An antibody Fv against a TRASH domain protein from Gimesia

The starting design is an antibody Fv whose heavy and light chains lie across a short helix and the neighbouring loops of a TRASH domain-containing protein from Gimesia. Every structure and binding effect described here comes from computation, with nothing measured in a laboratory.

Target: MPNAVQAPSIPAGMEGIAQLSATDQVAALRQRTCPVTQEPLGSMGKPIRVTVGGQSIFVCCEGCVAAVKRNPDKYLRGASTRQHSIIR

Starting design: VH: EVQLVQSGAEVKKPGESLKISCQAFGYEFDENAIEWIRQMPGQGLEWIGLIFPYSSKTNYNENFKGQATLSADKSSSTAYLQWSSLKASDTAMYFCARNPPAFPSAKNSHYWGQGTMVTVSS VL: DVVMTQTPLSLPVTPGEPASISCTSGQSLLLSNGTNRLHWYLQKPGQSPKLLIYKASNRASGVPDRFSGSGSGTDFTLKISRVEAEDVGVYFCSQSLKQSTTFGQGTKLEIK

Co-folded model of the target and the binder:
């Protein structure tokens, strides 16, 4: 026992990730940090998914949404290229 | 240079409302939060709440819900605190502060306005 | 809400002597990246508060190196190695764990 698959363990300082759907929790934990602030995702509450031109990333707060939307090439390129290349 | 400039001191009577402003300079206004904090004479700091100008989302101290209202005007880079039905116990210095997303970083990331003195007396 | 407790509340100090202020939080402020969401401010008489120390141990720009912060988790300390007359004021700790802020009660530092 415990060989059963469970929801991912949420590290201290990332508690806001627990507020996401199970699928999004996995994606946020894989990403780990906000590309705008470099803070841990979930450290400022529930991470926010931002989608621009069919690409998505998570950010840590509302101010980061504005930054990504103002300059998506800067933050989508720097966040994680492995995330969005999986979608085929 | 980052600067927050607040509206001038006000003298009010009980039951009147308040609207004070905080104009931001020198940074991307909608990429940051604005917090509001008050300090009664001779007392400590009380957090009122914050607003994200990008979305107008707010988070309030439970003690001030129903009394304080935060808003922001992105076109003028100005945040506002409104307070309904003032009481004498609302006499305080009211501060705005820039709350950056990665609170605070290596330099100059958490700036306070000069404060607005509000006196409520009959 | 995260309760922040400071001691002492009043701190008379002879110039040139060290000073130490303690701040305790009701829950851990330590994040997974090893940083603590604990900050120190100084409010000099008649002024707005100004950031001294951010994330427990980092001095803000322009803060003299006689100020240092230490601690992790729930217990934090601000130290002044040699107090100067310009250090008079009220010192506050604060937490920024979520999108809210809680301040300690303040420590009034005075020259005796």
């Amino acid at each position: 026992m415990p060989n059963a698959v469970q929801a991912p363990s949420i590290p201290a300082g990332m508690e806001g990730i627990a507020q996401l759907s199970a699928t999004d929790q996995v994606a946020a934990l894989r990403q780990r940090t906000c590309p705008v602030t470099q803070e841990p995702l979930g450290s400022m509450g529930k991470p926010i998914r931002v989608t621009v031109g069919g690409q998505s990333i998570f950010v840590c707060c509302e101010g980061c949404v504005a930054a990504v939307k103002r300059n998506p090439d800067k933050y989508l390129r720097g966040a994680s290229t492995r995330q969005h290349s999986i979608i085929r | 240079e980052v600067q927050l400039v607040q509206s001038g001191a006000e003298v009010k009577k009980p039951g009147e409302s308040l609207k004070i402003s905080c104009q931001a300079f020198g940074y991307e206004f909608d990429e940051n939060a604005i917090e509001w904090i008050r300090q009664m004479p001779g007392q400590g700091l009380e957090w009122i709440g914050l607003i994200f100008p990008y979305s107008s989302k707010t988070n309030y101290n439970e003690n001030f819900k129903g009394q304080a209202t935060l808003s922001a005007d992105k076109s003028s880079s100005t945040a506002y605190l409104q307070w309904s039905s003032l009481k004498a116990s609302d006499t305080a210095m009211y501060f705005c502060a820039r709350n950056p997303p990665a609170f605070p970083s290596a330099k100059n990331s958490h700036y306070w306005g000069q404060g607005t003195m509000v006196t409520v007396s009959s | 809400d995260v309760v922040m407790t400071q001691t002492p509340l009043s701190l008379p100090v002879t110039p040139g002597e060290p000073a130490s202020i303690s701040c305790t939080s009701g829950q851990s402020l330590l994040l997974s990246n090893g940083t603590n969401r604990l900050h120190w401010y100084l409010q000099k008489p008649g002024q707005s508060p100004k950031l001294l120390i951010y994330k427990a141990s980092n001095r803000a720009s322009g803060v003299p190196d006689r100020f240092s912060g230490s601690g992790s988790g729930t217990d934090f300390t601000l130290k002044i190695s040699r107090v100067e007359a310009e250090d008079v004021g009220v010192y506050f700790c604060s937490q920024s764990l979520k999108q809210s802020t809680t301040f300690g009660q303040g420590t009034k530092l005075e020259i005796k």

Residues are numbered sequentially along each chain, not by an antibody convention. Binder residues are marked heavy or light.

The heavy chain covers the helix. Heavy E28, D30 and E31 form salt bridges with target R70, heavy F52 lies against target C61 and E62, and heavy Y54 rests on target V65 and A66. Heavy P101 and A102 sit by target T37. The light chain takes the loops, where light R37 and K55 pair with target E39 and light S32 hydrogen-bonds to target A12. Each step modifies the best design so far, the current lead, and is compared with it.

Step 1. What does light K55L, in CDR-L2, do to the starting design?

Prediction: It comes out behind and is dropped. The lysine forms a salt bridge with target E39, whereas leucine finds no stable contact, and light R37 also loses its hydrogen bond to target S43. An uncharged side chain cannot pair with a carboxylate, which probably accounts for the setback.

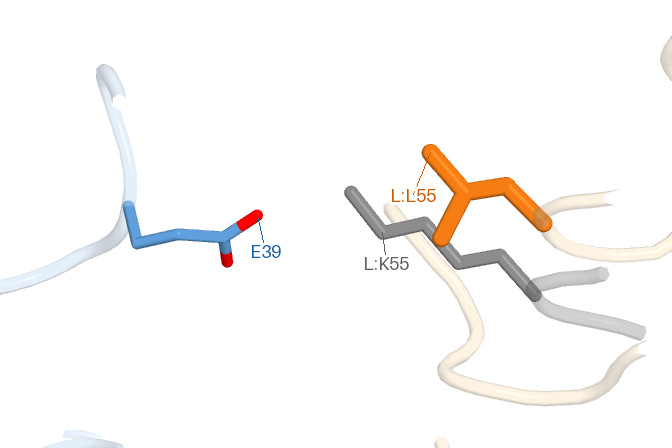
Light K55L is shown beside target E39, with the old side chain gray, the new one orange and target residues blue. Throughout, dashed lines are the polar contacts of just the one model drawn; the text counts only contacts that most of the models share.

Step 2. How does heavy A102M, in CDR-H3, fare?

Prediction: Methionine comes out ahead, and this variant becomes the current lead. Alanine sits against target T37 and E39, while the longer, flexible methionine reaches target M44. Trading polar neighbours for a nonpolar partner plausibly buries more hydrophobic surface.

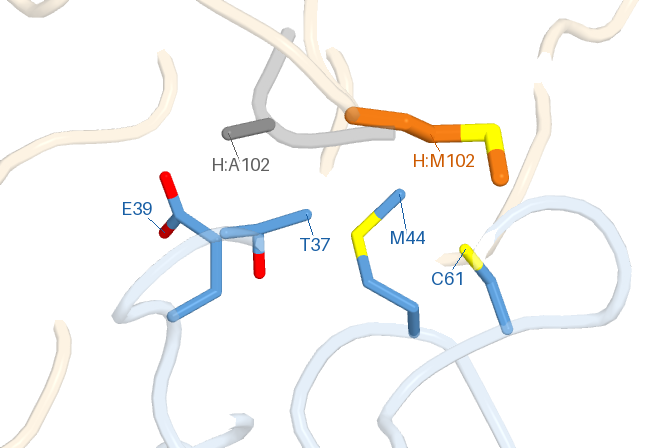
Heavy A102M is shown with target T37, E39, M44 and C61.

Step 3. What follows from heavy Y54K, in CDR-H2?

Prediction: The variant falls far behind and is discarded. Tyrosine lays its ring on target V65 and A66, but with lysine the complex cannot be modelled reliably, so there are no new contacts to read. A charged, flexible chain is probably a poor cover for this nonpolar patch of helix.

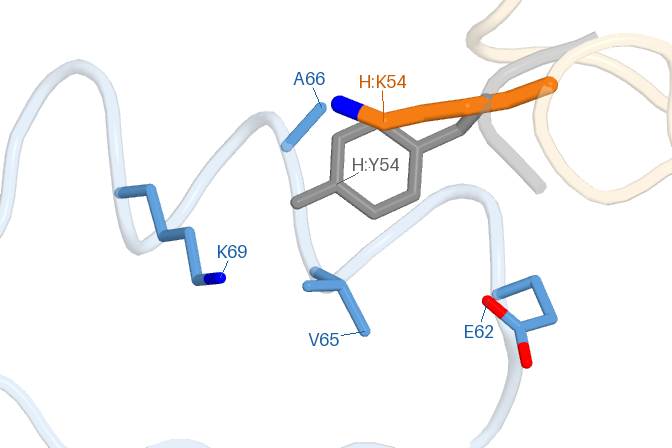
Heavy Y54K is shown with target E62, V65, A66 and K69.

Step 4. What about heavy Y54F together with light R37G in CDR-L1 and light L97H in CDR-L3?

Prediction: This combination trails the current lead by a wide margin and is set aside. Phenylalanine keeps the contact with target V65 and A66, and histidine only grazes target S43, as leucine does. Glycine, however, gives up the arginine's salt bridge to target E39 and its hydrogen bonds to target S43. Losing that polar network is the likeliest cause, though the substitutions are not tested separately.

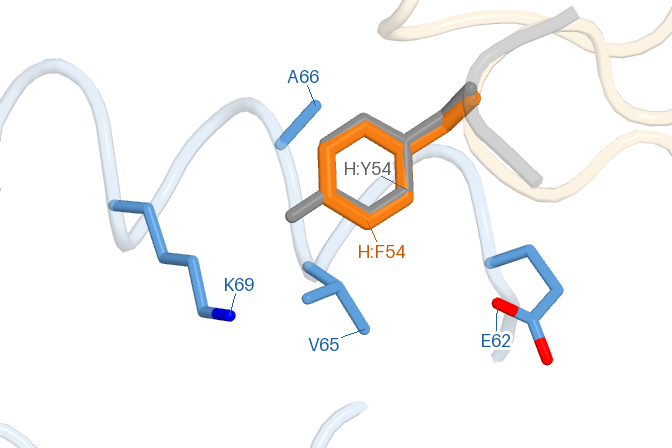
Heavy Y54F is shown with target E62, V65, A66 and K69.

Step 5. Where do heavy E28R and D30P, in CDR-H1, and light L31D, in CDR-L1, leave the design?

Prediction: They leave it far behind, and none is kept. No dependable binding arrangement emerges. In the current lead, both heavy-chain acids pair with target R70, and light L31 rests on target G13 and P40. Arginine would bring like charges together, proline would remove an acid and constrain the backbone, and aspartate would put charge on a nonpolar surface. Any of these could contribute.

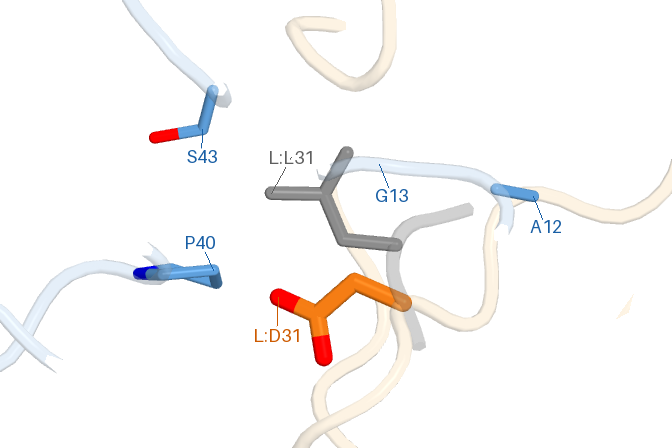
Light L31D is shown with target A12, G13, P40 and S43.

Step 6. How do heavy F52N in CDR-H2, light S32L in CDR-L1 and light L97M in CDR-L3 compare with the current lead?

Prediction: Together they come out far behind, so the lead stands. Asparagine still meets target E62 but loses the ring's contact with target C61. Leucine exchanges the serine's hydrogen bonds to the target A12 backbone for contact with target P11 and M14, and methionine loses a marginal touch on target S43. The new nonpolar contacts apparently fail to repay the losses, although no single substitution can be blamed.

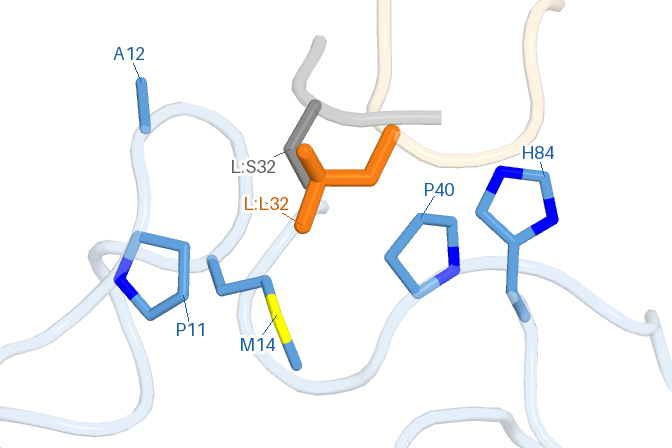
Light S32L is shown with target P11, A12, M14, P40 and H84.

Step 7. What happens with heavy D30Y, heavy Y54F and light L97A?

Prediction: The design drops far behind and is not carried forward. Its placement on the target is too uncertain to describe. Tyrosine cannot reproduce the salt bridge from heavy D30 to target R70, which makes it a reasonable suspect: phenylalanine keeps its helix contacts in step 4, and light L97 hardly reaches the target. The cause remains unproven.

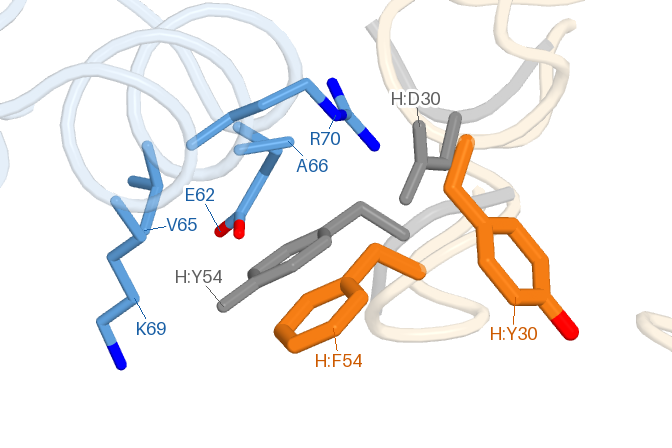
Heavy Y54F and D30Y are shown with target E62, V65, A66, K69 and R70, with the variant laid onto the earlier design's pose.

Step 8. Does heavy P101N, in CDR-H3, make a difference?

Prediction: It comes out about level, and proline stays. In the current lead, the proline only brushes target E39. Asparagine reaches target M44, and heavy M102 gains contact with target G63. A polar amide may gain little from lying against methionine, so more contact need not mean stronger predicted binding.

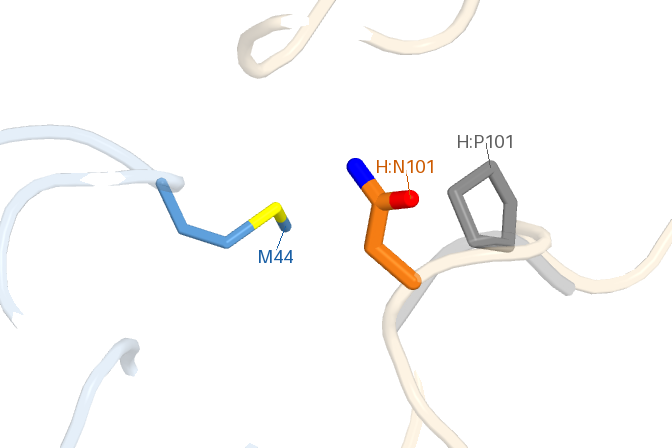
Heavy P101N is shown with target M44.

Step 9. What is the effect of heavy E28Y, in CDR-H1?

Prediction: Tyrosine moves the design ahead, giving a new current lead. The salt bridge from this position to target R70 disappears, but the ring still lies against the arginine. Aromatic rings suit arginine's flat, charged end, and with heavy D30 and E31 nearby, another acid may be dispensable. Heavy D30 gains contact with target A66 and heavy F52 with target G63, while heavy E31 and light S32 lose some contact, so the benefit may involve a wider adjustment.

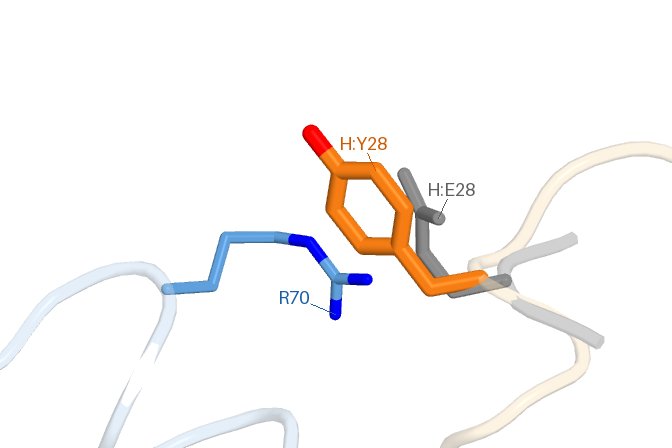
Heavy E28Y is shown with target R70.

Step 10. What comes of heavy P100L and P101L, in CDR-H3, with light S96T, in CDR-L3?

Prediction: The set comes out ahead, and all three substitutions enter the current lead. Heavy P101, by now resting on target E39, gives way to a leucine that lies against target M44. Heavy position 100 and light position 96 have no persistent target contact before or after. Heavy E31 regains target A66, and light S32 recovers a hydrogen bond to target A12. Leucine may suit M44 better than the asparagine of step 8, but removing the prolines could also reshape the loop, and the credit cannot be divided.

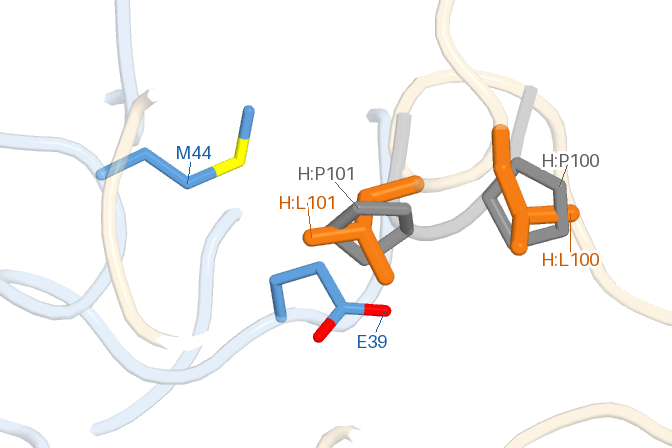
Heavy P101L and P100L are shown with target E39 and M44.

Step 11. How does the design respond to heavy E31K and N32Y, in CDR-H1, plus light S32M?

Prediction: It lands far behind, and the current lead is retained. The modelled complex is unreliable. Heavy E31 normally touches target A66 and A67 and pairs with target R70, which lysine could repel. Tyrosine adds bulk where heavy N32 skims target G63, and methionine lacks the hydroxyl that light S32 offers the target A12 backbone. Their separate effects are unknown.

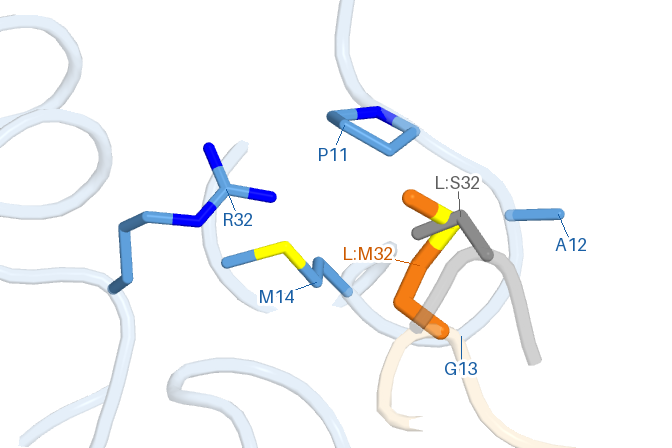
Light S32M is shown with target P11, A12, G13, M14 and R32.

Step 12. What does heavy P104T, in CDR-H3, change?

Prediction: The two designs are roughly even, so proline remains. A glancing contact with target V36 becomes a glancing contact with target T37. Neither side chain seems engaged enough to matter much.

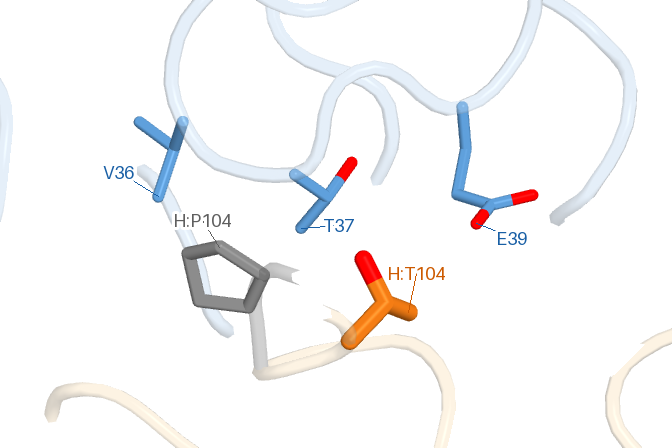
Heavy P104T is shown with target V36, T37 and E39.

Step 13. And heavy S105N, the next position along?

Prediction: There is little to choose between them, and serine is kept. Neither small polar residue holds a contact with the target, which fits the lack of change.

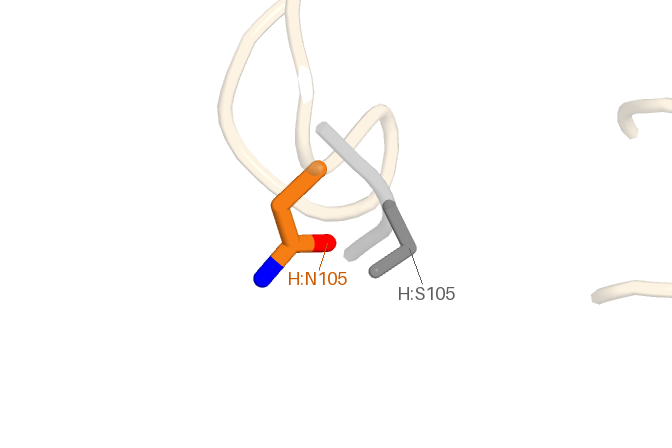
Heavy S105N is shown, with no target residue near enough to draw.

Step 14. How does heavy K107A, also in CDR-H3, turn out?

Prediction: It runs about level with the current lead and is not adopted. Neither lysine nor alanine has a lasting target partner. Unlike light K55, this lysine has no salt bridge to the target to lose.

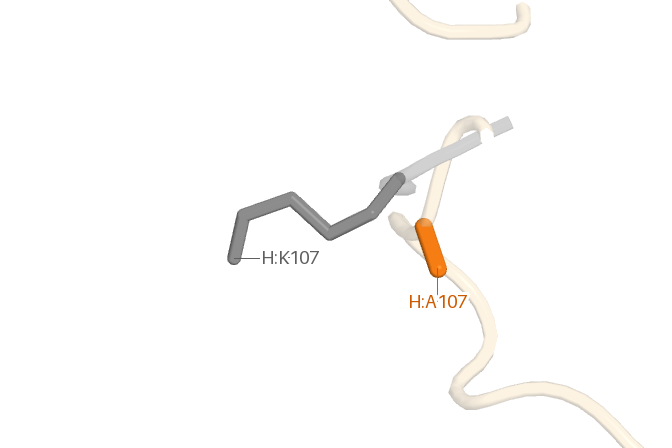
Heavy K107A is shown, with no target residue within drawing range.

Step 15. What results from heavy D30Q and E31P combined with light N33Y, in CDR-L1?

Prediction: The variant ends up far behind and is rejected. It yields no trustworthy model of the complex. Both remaining salt bridges to target R70 depend on the replaced acids, which also touch target A66, so their removal is a plausible cause. Proline's rigidity, or tyrosine's bulk where light N33 just reaches target P40, may contribute too.

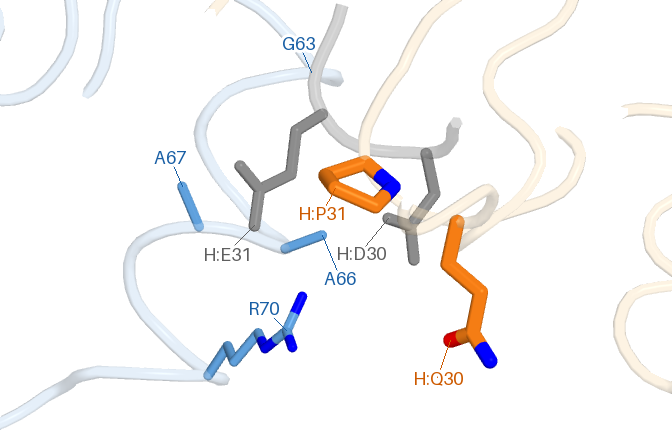
Heavy E31P and D30Q are shown with target G63, A66, A67 and R70.

The best design overall is the lead from step 10, carrying heavy E28Y, P100L, P101L and A102M and light S96T. It comes out far ahead of the start in the prediction, with a confidently modelled interface.

Final design: VH: EVQLVQSGAEVKKPGESLKISCQAFGYYFDENAIEWIRQMPGQGLEWIGLIFPYSSKTNYNENFKGQATLSADKSSSTAYLQWSSLKASDTAMYFCARNLLMFPSAKNSHYWGQGTMVTVSS VL: DVVMTQTPLSLPVTPGEPASISCTSGQSLLLSNGTNRLHWYLQKPGQSPKLLIYKASNRASGVPDRFSGSGSGTDFTLKISRVEAEDVGVYFCSQTLKQSTTFGQGTKLEIK

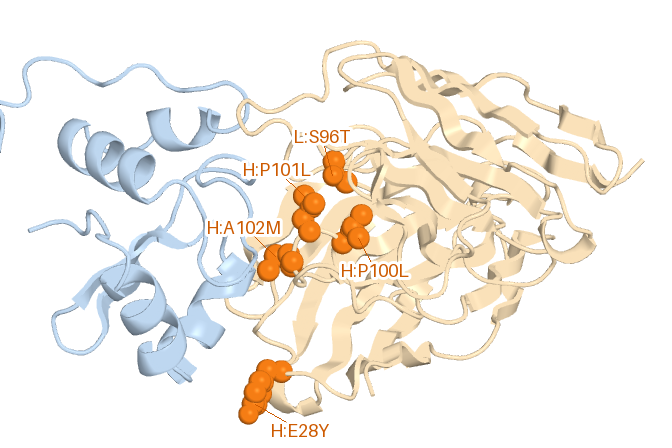
The whole final complex is shown with the target pale blue, the binder pale orange and the side chains that differ from the start as orange spheres.

What, then, does this target want from a binder? Around target R70, the predictions favor an aromatic ring at heavy 28 beside acids at heavy 30 and 31. Along the helix they favor the rings of heavy F52, on target C61, E62 and G63, and heavy Y54, which covers target V65 and A66 and, in the final model, hydrogen-bonds to target K69. Heavy S55 adds a hydrogen bond to target E62. In CDR-H3 they favor larger nonpolar side chains, with heavy L101 on target M44 and heavy M102 finally settling on target C61 and G63.

On the target's loops, the predictions favor positive charges at light 37 and 55 for target E39, nonpolar light L31 over target G13 and P40, and a small hydrogen-bonding residue at light 32 for target A12. Light Q99 holds target M44 by both side chain and backbone. They disfavor leucine at light 55 and lysine at heavy 54. They also argue against removing light R37, heavy F52 or the acids at heavy 30 and 31, though that evidence comes only from combined substitutions. The changes tried at heavy 104, 105 and 107 make little predicted difference.